# Varying an antibody Fv against a Pseudomonas antitoxin

The target was the Pseudomonas antitoxin Xre/MbcA/ParS-like toxin-binding domain-containing protein: MIQNGISGSLERIAAASRLAEKVFESRPAAAQWMAKPNKALGGSAPVMLCETEIGARQVRSALLALEWGGTV

The starting Fv, numbered sequentially along VH and VL, was: VH: QVQLVQSGAEVKKPGASVKVSCKASGYTFTRATIHWVRQAPGQGLEWMGRILAGDGDTKYAPRLQDRVTMTRDTSTSTVYMELSSLRSEDTAVYYCARLTAVGSAYWGQGTTVTVSS VL: DVVMTQSPLSLPVTLGQPASISCKSSQSLVDSNGNNDLNWFQQRPGQSPRRLIYWASNRASGVPDRFSGSGSGTDFTLKISRVEAEDVGVYYCMQDLQDPFTFGQGTRLEIK

Predicted structure:
Amino acid sequence: MIQNGISGSLERIAAASRLAEKVFESRPAAAQWMAKPNKALGGSAPVMLCETEIGARQVRSALLALEWGGTV
Amino acid sequence: QVQLVQSGAEVKKPGASVKVSCKASGYTFTRATIHWVRQAPGQGLEWMGRILAGDGDTKYAPRLQDRVTMTRDTSTSTVYMELSSLRSEDTAVYYCARLTAVGSAYWGQGTTVTVSS
Amino acid sequence: DVVMTQSPLSLPVTLGQPASISCKSSQSLVDSNGNNDLNWFQQRPGQSPRRLIYWASNRASGVPDRFSGSGSGTDFTLKISRVEAEDVGVYYCMQDLQDPFTFGQGTRLEIK
């Protein structure tokens, strides 16, 4: 596992945020989802999970599940 | 811009089959789930099932599962819904829709299928 | 199957006045994430349905803020704070918690 300091986390947050904006079709709704604790993600806010590569992949998977219309 | 364009109206006799197409554009087709919903004249909406465009996985409403088949062709970004053993009560407008869990939903324009003797 | 029951089925409203539509489900719509998997759709005459609300209370993009959703578990409400002429149509609740997805019977909103 590689954590690349602040710039790595910021890049992961930016990528996840862009995907959330596409999925929610709303910057405010996306921002709210990224900032709120999420039970499907173990109770962490998506933005905090993006601190690691593994957490960011979990966030991406959750967003793709919403895009598929799947329940979680 | 997401678009779902459906095939034209159909008139069928009881016992026949109908196959309605739904061509998708404006998004990555293989990541989409396409649902089919029908509406009989003057009636409400009925979910028929869905297909995952990526791998072709399907789920059908139990009431219809013996008669409905959904397929897709990734090379043309098109999904198909086929309903067999048609009855007069299958007369309806048939919609394809991209129903994500959140955000806006995108619906085709609808395809009228009329089943009459 | 989850049965969705709407009331009223016909709703005549004076322009500029509020409207309220109830939707009750036969079982809880709370998913494993704590979201209520309840949607509201509007179908204007001659048009395809349009999603107004997802997760019981979240407005879809482009939906006017006079539309609001509320409720949890099995009891849900769609409100229109001030009805406009363009709001004429049929409103459906839908659950997407489990297969088969099911709709309420529809509520026809008319201007009286």
């Amino acid at each position: 596992m590689i954590q690349n300091g602040i710039s790595g986390s910021l890049e992961r947050i930016a990528a996840a945020s862009r995907l959330a904006e596409k999925v929610f079709e709303s910057r405010p709704a996306a921002a709210q989802w990224m900032a709120k604790p999420n039970k499907a993600l173990g109770g962490s806010a998506p933005v905090m999970l993006c601190e690691t590569e593994i957490g960011a992949r979990q966030v991406r998977s959750a967003l793709l599940a919403l895009e598929w219309g799947g329940t979680v | 811009q997401v678009q779902l364009v459906q095939s034209g109206a159909e008139v069928k006799k009881p016992g026949a089959s109908v196959k309605v197409s739904c061509k998708a554009s404006g998004y990555t087709f293989t990541r989409a789930t396409i649902h089919w919903v029908r509406q009989a004249p003057g009636q409400g909406l009925e979910w028929m099932g869905r297909i995952l465009a990526g791998d072709g996985d399907t789920k059908y409403a139990p009431r219809l599962q013996d008669r409905v088949t959904m397929t897709r062709d990734t090379s043309t970004s098109t999904v198909y819904m086929e309903l067999s053993s048609l009855r007069s009560e299958d007369t309806a407008v048939y919609y394809c829709a991209r129903l994500t869990a959140v955000g806006s939903a995108y619906w085709g324009q609808g395809t009228t299928v009329t089943v009459s003797s | 199957d989850v049965v969705m029951t709407q009331s009223p089925l016909s709703l005549p409203v004076t322009l500029g006045q509020p409207a309220s539509i109830s939707c009750k489900s036969s079982q809880s719509l709370v998913d494993s994430n704590g979201n209520n998997d309840l949607n509201w759709f509007q179908q204007r005459p001659g048009q395809s349905p349009r999603r107004l609300i997802y997760w019981a209370s979240n407005r879809a993009s482009g939906v006017p803020d006079r539309f609001s959703g509320s409720g949890s578990g099995t009891d849900f409400t769609l409100k229109i704070s001030r009805v406009e002429a363009e709001d004429v149509g049929v409103y459906y609740c839908m659950q997407d918690l489990q297969d088969p997805f099911t709709f309420g019977q529809g509520t026809r909103l008319e201007i009286k």

All structures and binding changes were predicted computationally rather than measured.

## 1. VL Y54->L

Framework residue VL Y54 lay against target F24. With leucine there, predicted binding was greatly reduced, and the starting design remained the running best. No reliable pose emerged; leucine may have lacked the reach to cover the target's ring.

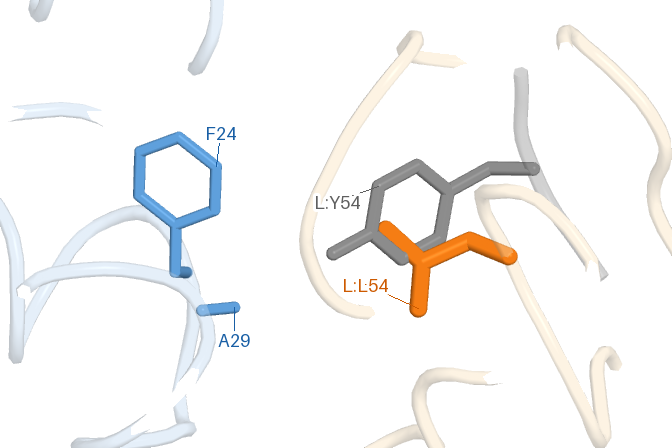
VL Y54->L near target F24 and A29, with the old side chain gray, the new orange and the target blue. Only one of the repeated predictions is pictured each time, with dashes for its possible hydrogen bonds; the description keeps to bonds found in a majority of the models.

## 2. VL S32->V/N33->F/Y54->W

In CDR-L1, VL S32 grazed target K39, while VL N33 hydrogen-bonded to target A40's backbone and touched V72. VL Y54 met target F24. The mutant was predicted to bind far more weakly. It could not be placed reliably, and no single substitution could be blamed.

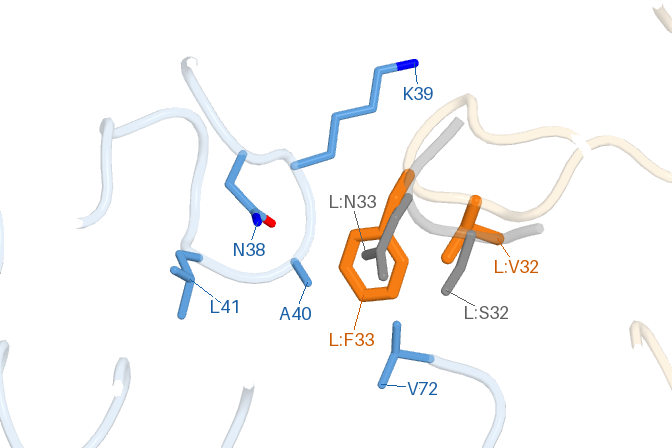
VL S32->V/N33->F overlaid on the earlier pose, with target N38, K39, A40, L41 and V72.

## 3. VH T33->A

VH T33 in CDR-H1 touched target W68 and hydrogen-bonded to its backbone. Alanine was predicted to be beneficial and entered the running best. It still touched W68, whose backbone now bonded to VH H35, and VH L52 also met that tryptophan. The smaller side chain probably let its neighbours settle closer.

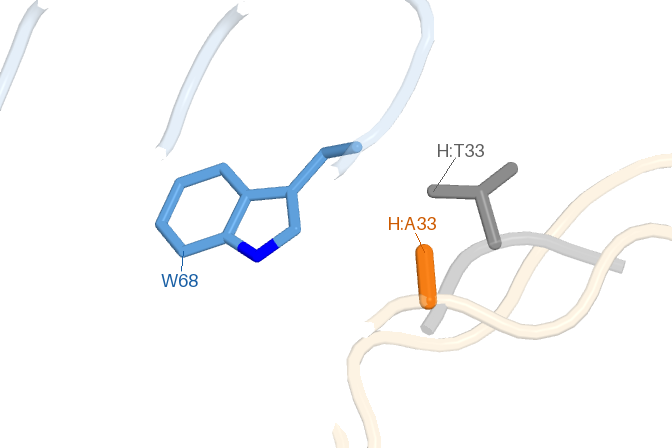
VH T33->A beside target W68.

## 4. VH A33->R/Y106->H and VL F101->L

VH A33 touched target W68, VH Y106 in CDR-H3 hydrogen-bonded to target E25, and VL F101 in CDR-L3 covered target G69. Together the substitutions were expected to hurt. Arginine bonded to W68's backbone and histidine retained E25, but leucine merely brushed target T71. VH R31 lost its backbone bond to W68, possibly through crowding.

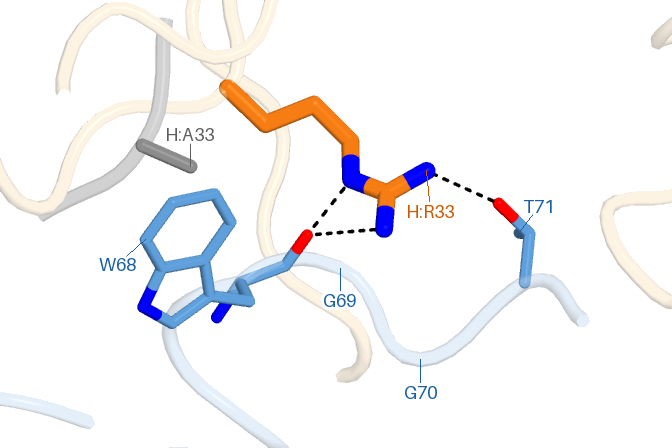
VH A33->R with target W68, G69, G70 and T71.

## 5. VL D96->H

VL D96 in CDR-L3 scarcely reached target G69. Predicted binding was improved, so histidine was kept. It hydrogen-bonded to G69's backbone, plausibly because histidine can donate a hydrogen to a carbonyl oxygen, which a charged aspartate cannot.

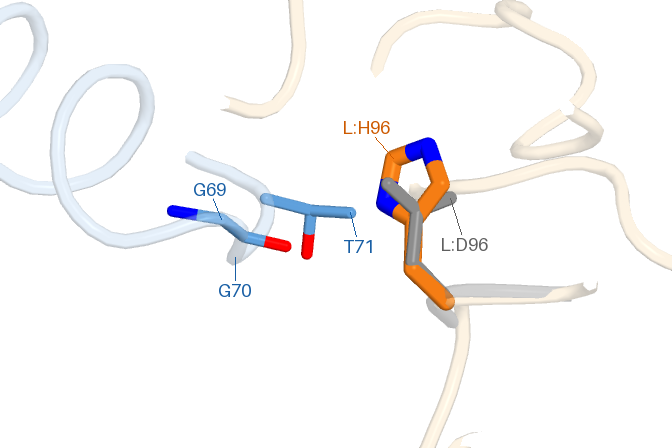
VL D96->H with target G69, G70 and T71.

## 6. VH L52->S

VH L52 in CDR-H2 rested against target W68. The serine mutant was predicted to bind more weakly. Serine only skimmed target W68 and G69, and VH H35 lost its bond to W68, suggesting that the tryptophan needed a substantial nonpolar neighbour.

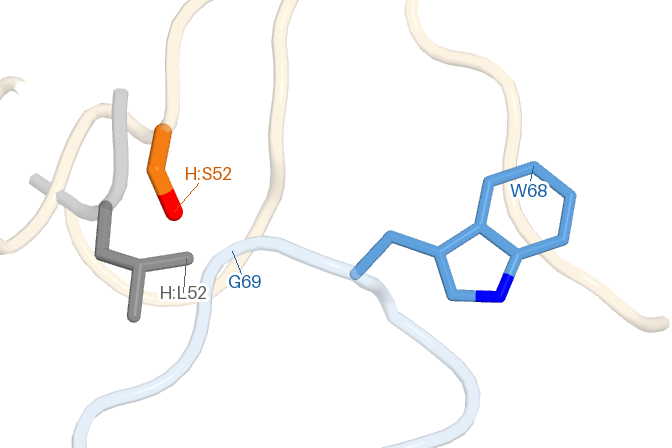
VH L52->S beside target W68 and G69.

## 7. VH R31->Y

VH R31 in CDR-H1 touched target L19 and L64, bonded through its backbone to W68, and lay near the target's similarly positive K22 and R60. Tyrosine was predicted to be strongly deleterious. It removed the charge repulsion but lost L19; perhaps its hydroxyl fitted this partly nonpolar patch poorly.

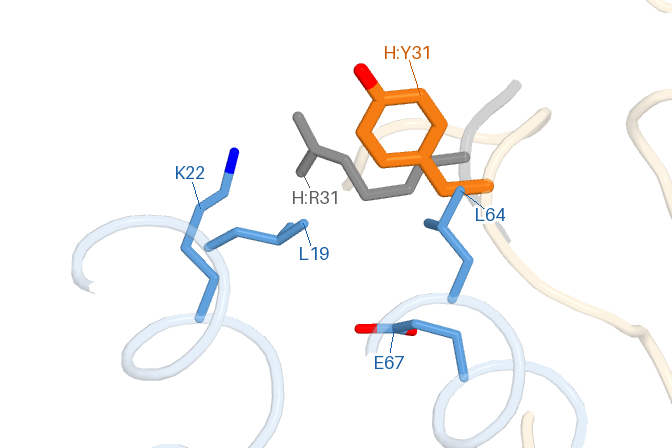
VH R31->Y with target L19, K22, L64 and E67.

## 8. VH R98->Y and VL D31->T

VH R98 in CDR-H3 formed a salt bridge with target E67, and VL D31 in CDR-L1 touched target T71. Predicted binding was sharply reduced, and no dependable pose remained. Uncharged tyrosine cannot form that bridge, a plausible cause, although neither substitution was tested alone.

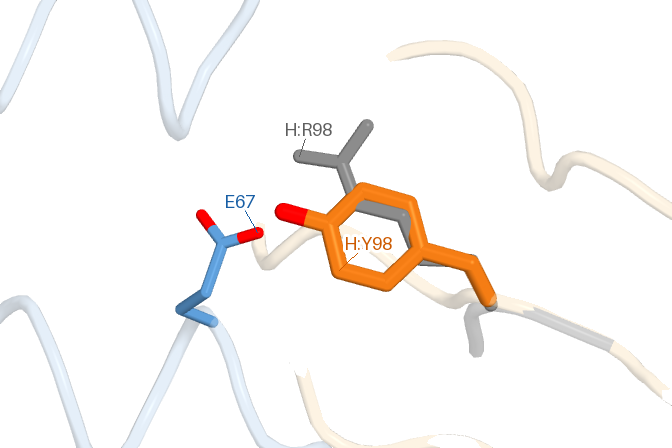
VH R98->Y overlaid on the earlier pose, beside target E67.

## 9. VH R31->F/A101->S and VL H96->N

VH R31 touched target L19 and L64, VH A101 in CDR-H3 touched target L66 and G69, and VL H96 bonded to G69's backbone. The combination was expected to help and became the running best.

Phenylalanine held target L19 and L64 and also lay against K22 and E67, perhaps relieving repulsion without having to accommodate tyrosine's hydroxyl. Serine added hydrogen bonds to the target backbone at L66, G69 and G70, while asparagine preserved histidine's bond. This mutant alone could not apportion credit.

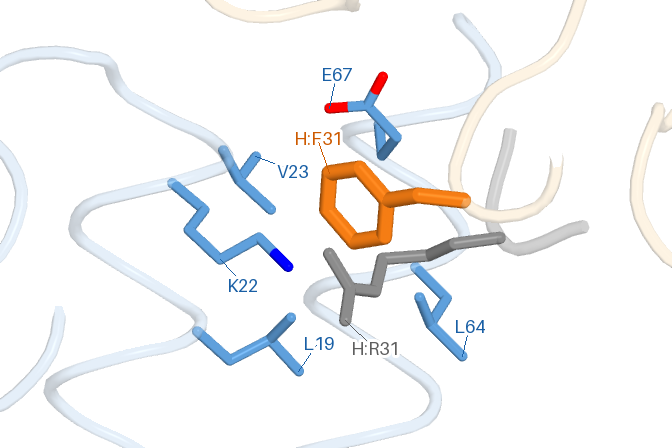
VH R31->F with target L19, K22, V23, L64 and E67.

## 10. VH A33->T

VH A33 sat against target W68. Restoring threonine reduced predicted binding. It gained a backbone bond to target E67, but VH F31 lost its own to W68, consistent with a site short of room.

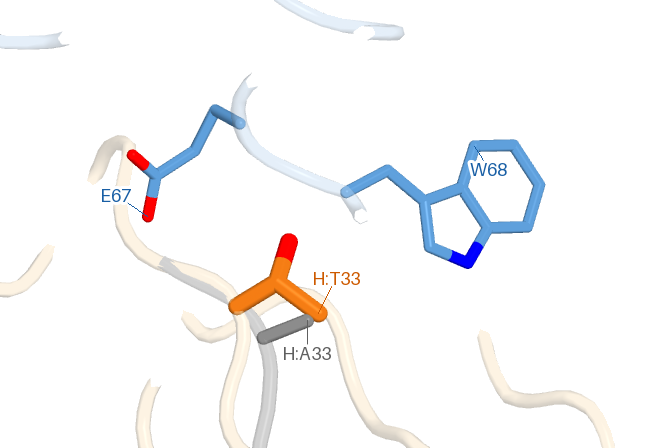
VH A33->T beside target E67 and W68.

## 11. VH A32->K

VH A32 in CDR-H1 touched target E67. Lysine was expected to hurt considerably. It formed a salt bridge with E67, yet VH F31 lost its backbone bond to target W68. Fitting the long side chain probably cost more than the charge pair returned.

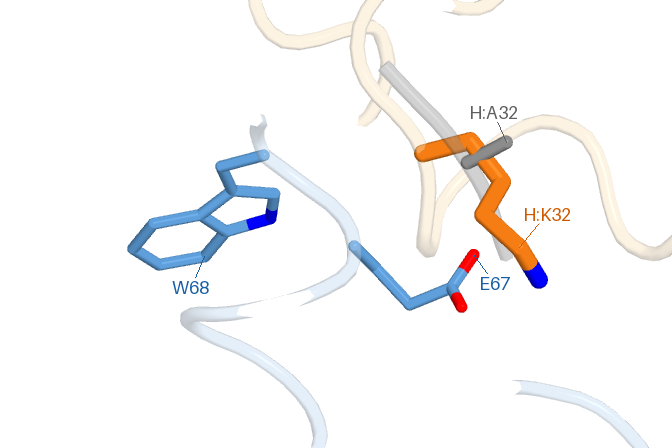
VH A32->K beside target E67 and W68.

## 12. VH S101->A

The VH S101 side chain bonded to the target backbone at L66, G69 and G70. Predicted binding was essentially unchanged with alanine, and serine stayed. Alanine lost those bonds but retained the packing and the backbone-to-backbone bond with L66. Mutant 9's gain therefore probably came from VH F31, VL N96 or both.

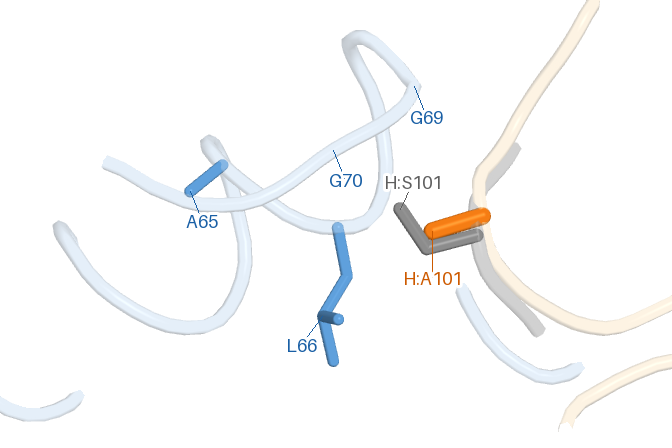
VH S101->A with target A65, L66, G69 and G70.

## 13. VH H35->E/S104->K

VH H35 in CDR-H1 bonded to target W68's backbone, and VH S104 in CDR-H3 to target E25. The pair was predicted to be deleterious. Lysine formed salt bridges with target E25 and E67, whereas glutamate hardly reached W68. The lost hydrogen bond or lysine's bulk may have outweighed the new attraction.

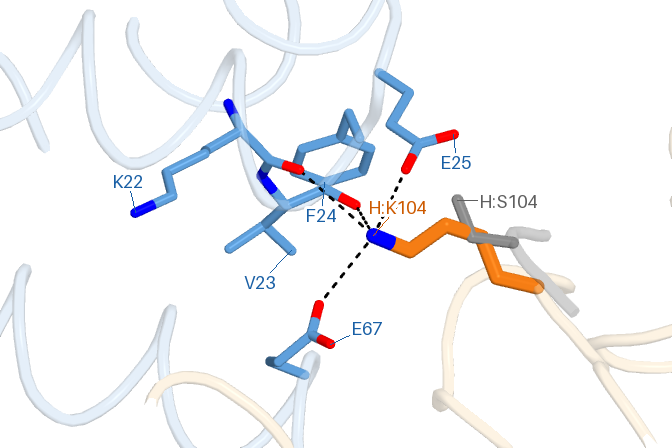
VH S104->K with target K22, V23, F24, E25 and E67.

## 14. VH L52->M and VL N33->D

VH L52 flanked target W68, while VL N33 bonded to target K39's backbone and touched A40. This mutant was predicted to bind much more weakly. Methionine still met W68 and aspartate still met A40, but the K39 bond disappeared, as did VH F31's bond to W68. Losing asparagine's hydrogen-bond donor may have mattered, though methionine could have contributed.

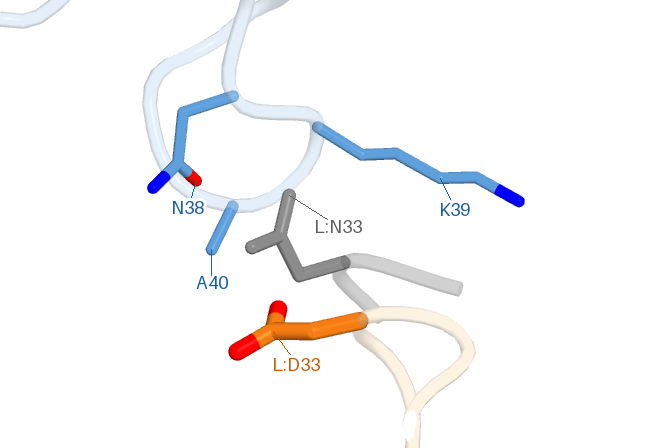
VL N33->D with target N38, K39 and A40.

## 15. VH A33->V

VH A33, still against target W68, was replaced by valine. Predicted binding was greatly reduced. Valine added contact with target E67, but VH F31 again lost its bond to W68, suggesting that branched side chains crowded the loop. The contacts did not explain why valine fared worse than threonine.

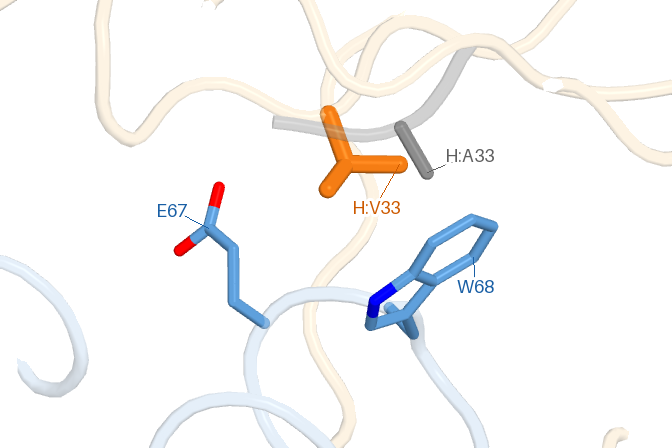
VH A33->V beside target E67 and W68.

## 16. VH T100->A and VL D37->Q

VH T100 in CDR-H3 touched target E67, and VL D37 in CDR-L1 grazed target T71. The mutant was predicted to bind more tightly, and both substitutions were kept. Alanine retained E67, while glutamine lay more fully against T71. Longer reach in VL, less bulk in VH or both may have helped.

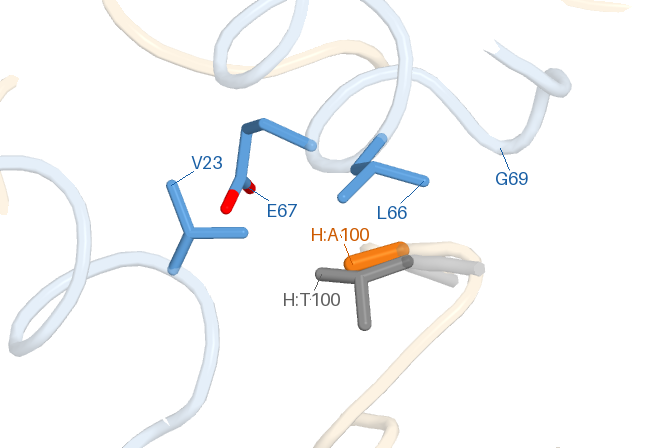
VH T100->A with target V23, L66, E67 and G69.

## 17. VL D31->K/S32->Q

VL D31 touched target T71, and VL S32 brushed target K39, A40 and V72. These substitutions were expected to hurt. Lysine kept T71 and glutamine settled against A40, but VL N33 lost its hydrogen bonds to target N38, K39 and A40. The longer side chains may have displaced it.

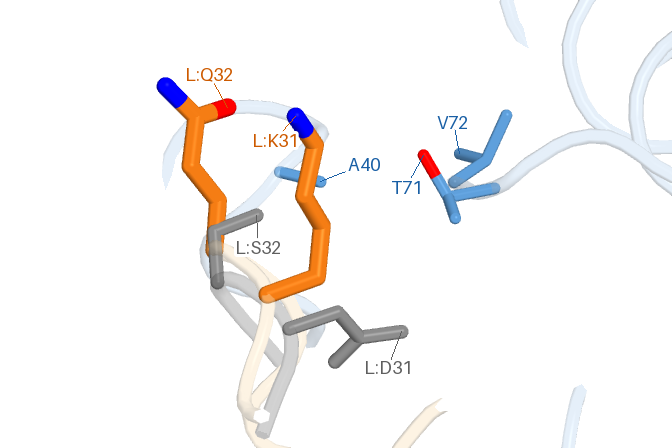
VL D31->K/S32->Q with target A40, T71 and V72.

## The final design

Mutant 16 was the overall best, predicted to bind far more tightly than the start. It carried VH R31->F/T33->A/T100->A/A101->S and VL D37->Q/D96->N.

Its sequence was: VH: QVQLVQSGAEVKKPGASVKVSCKASGYTFTFAAIHWVRQAPGQGLEWMGRILAGDGDTKYAPRLQDRVTMTRDTSTSTVYMELSSLRSEDTAVYYCARLASVGSAYWGQGTTVTVSS VL: DVVMTQSPLSLPVTLGQPASISCKSSQSLVDSNGNNQLNWFQQRPGQSPRRLIYWASNRASGVPDRFSGSGSGTDFTLKISRVEAEDVGVYYCMQNLQDPFTFGQGTRLEIK

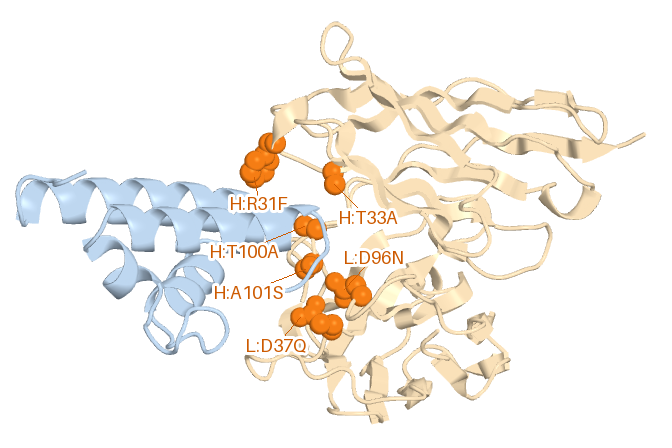
The final complex, with the target pale blue, the binder pale orange and side chains differing from the start as orange spheres.

## What this target wants from a binder

The predictions favored a close fit around target L66 through T71. Target W68 was best served by a small VH A33, a nonpolar VH L52 and a hydrogen bond from VH H35. VH F31 added a backbone bond to W68 and laid an uncharged ring against target L19 and L64. VH R98 supplied the positive partner for target E67, VL 96 suited a hydrogen-bond donor facing target G69, and VH 101 accepted alanine or serine. A small VH A100 and a longer, neutral VL Q37 were favored together.

Elsewhere in the model, nonpolar VH V102 and VL W55 covered target F24, VH S104 and Y106 offered hydroxyls to target E25, and the VL N33 amide engaged target N38 through A40.

The predictions disfavored larger residues at VH 33, tyrosine at VH 31, lysine at VH 32, serine at VH 52 and leucine at VL 54, along with combinations replacing VH R98 or VL N33. New salt bridges did not compensate when existing hydrogen bonds around target W68 were lost.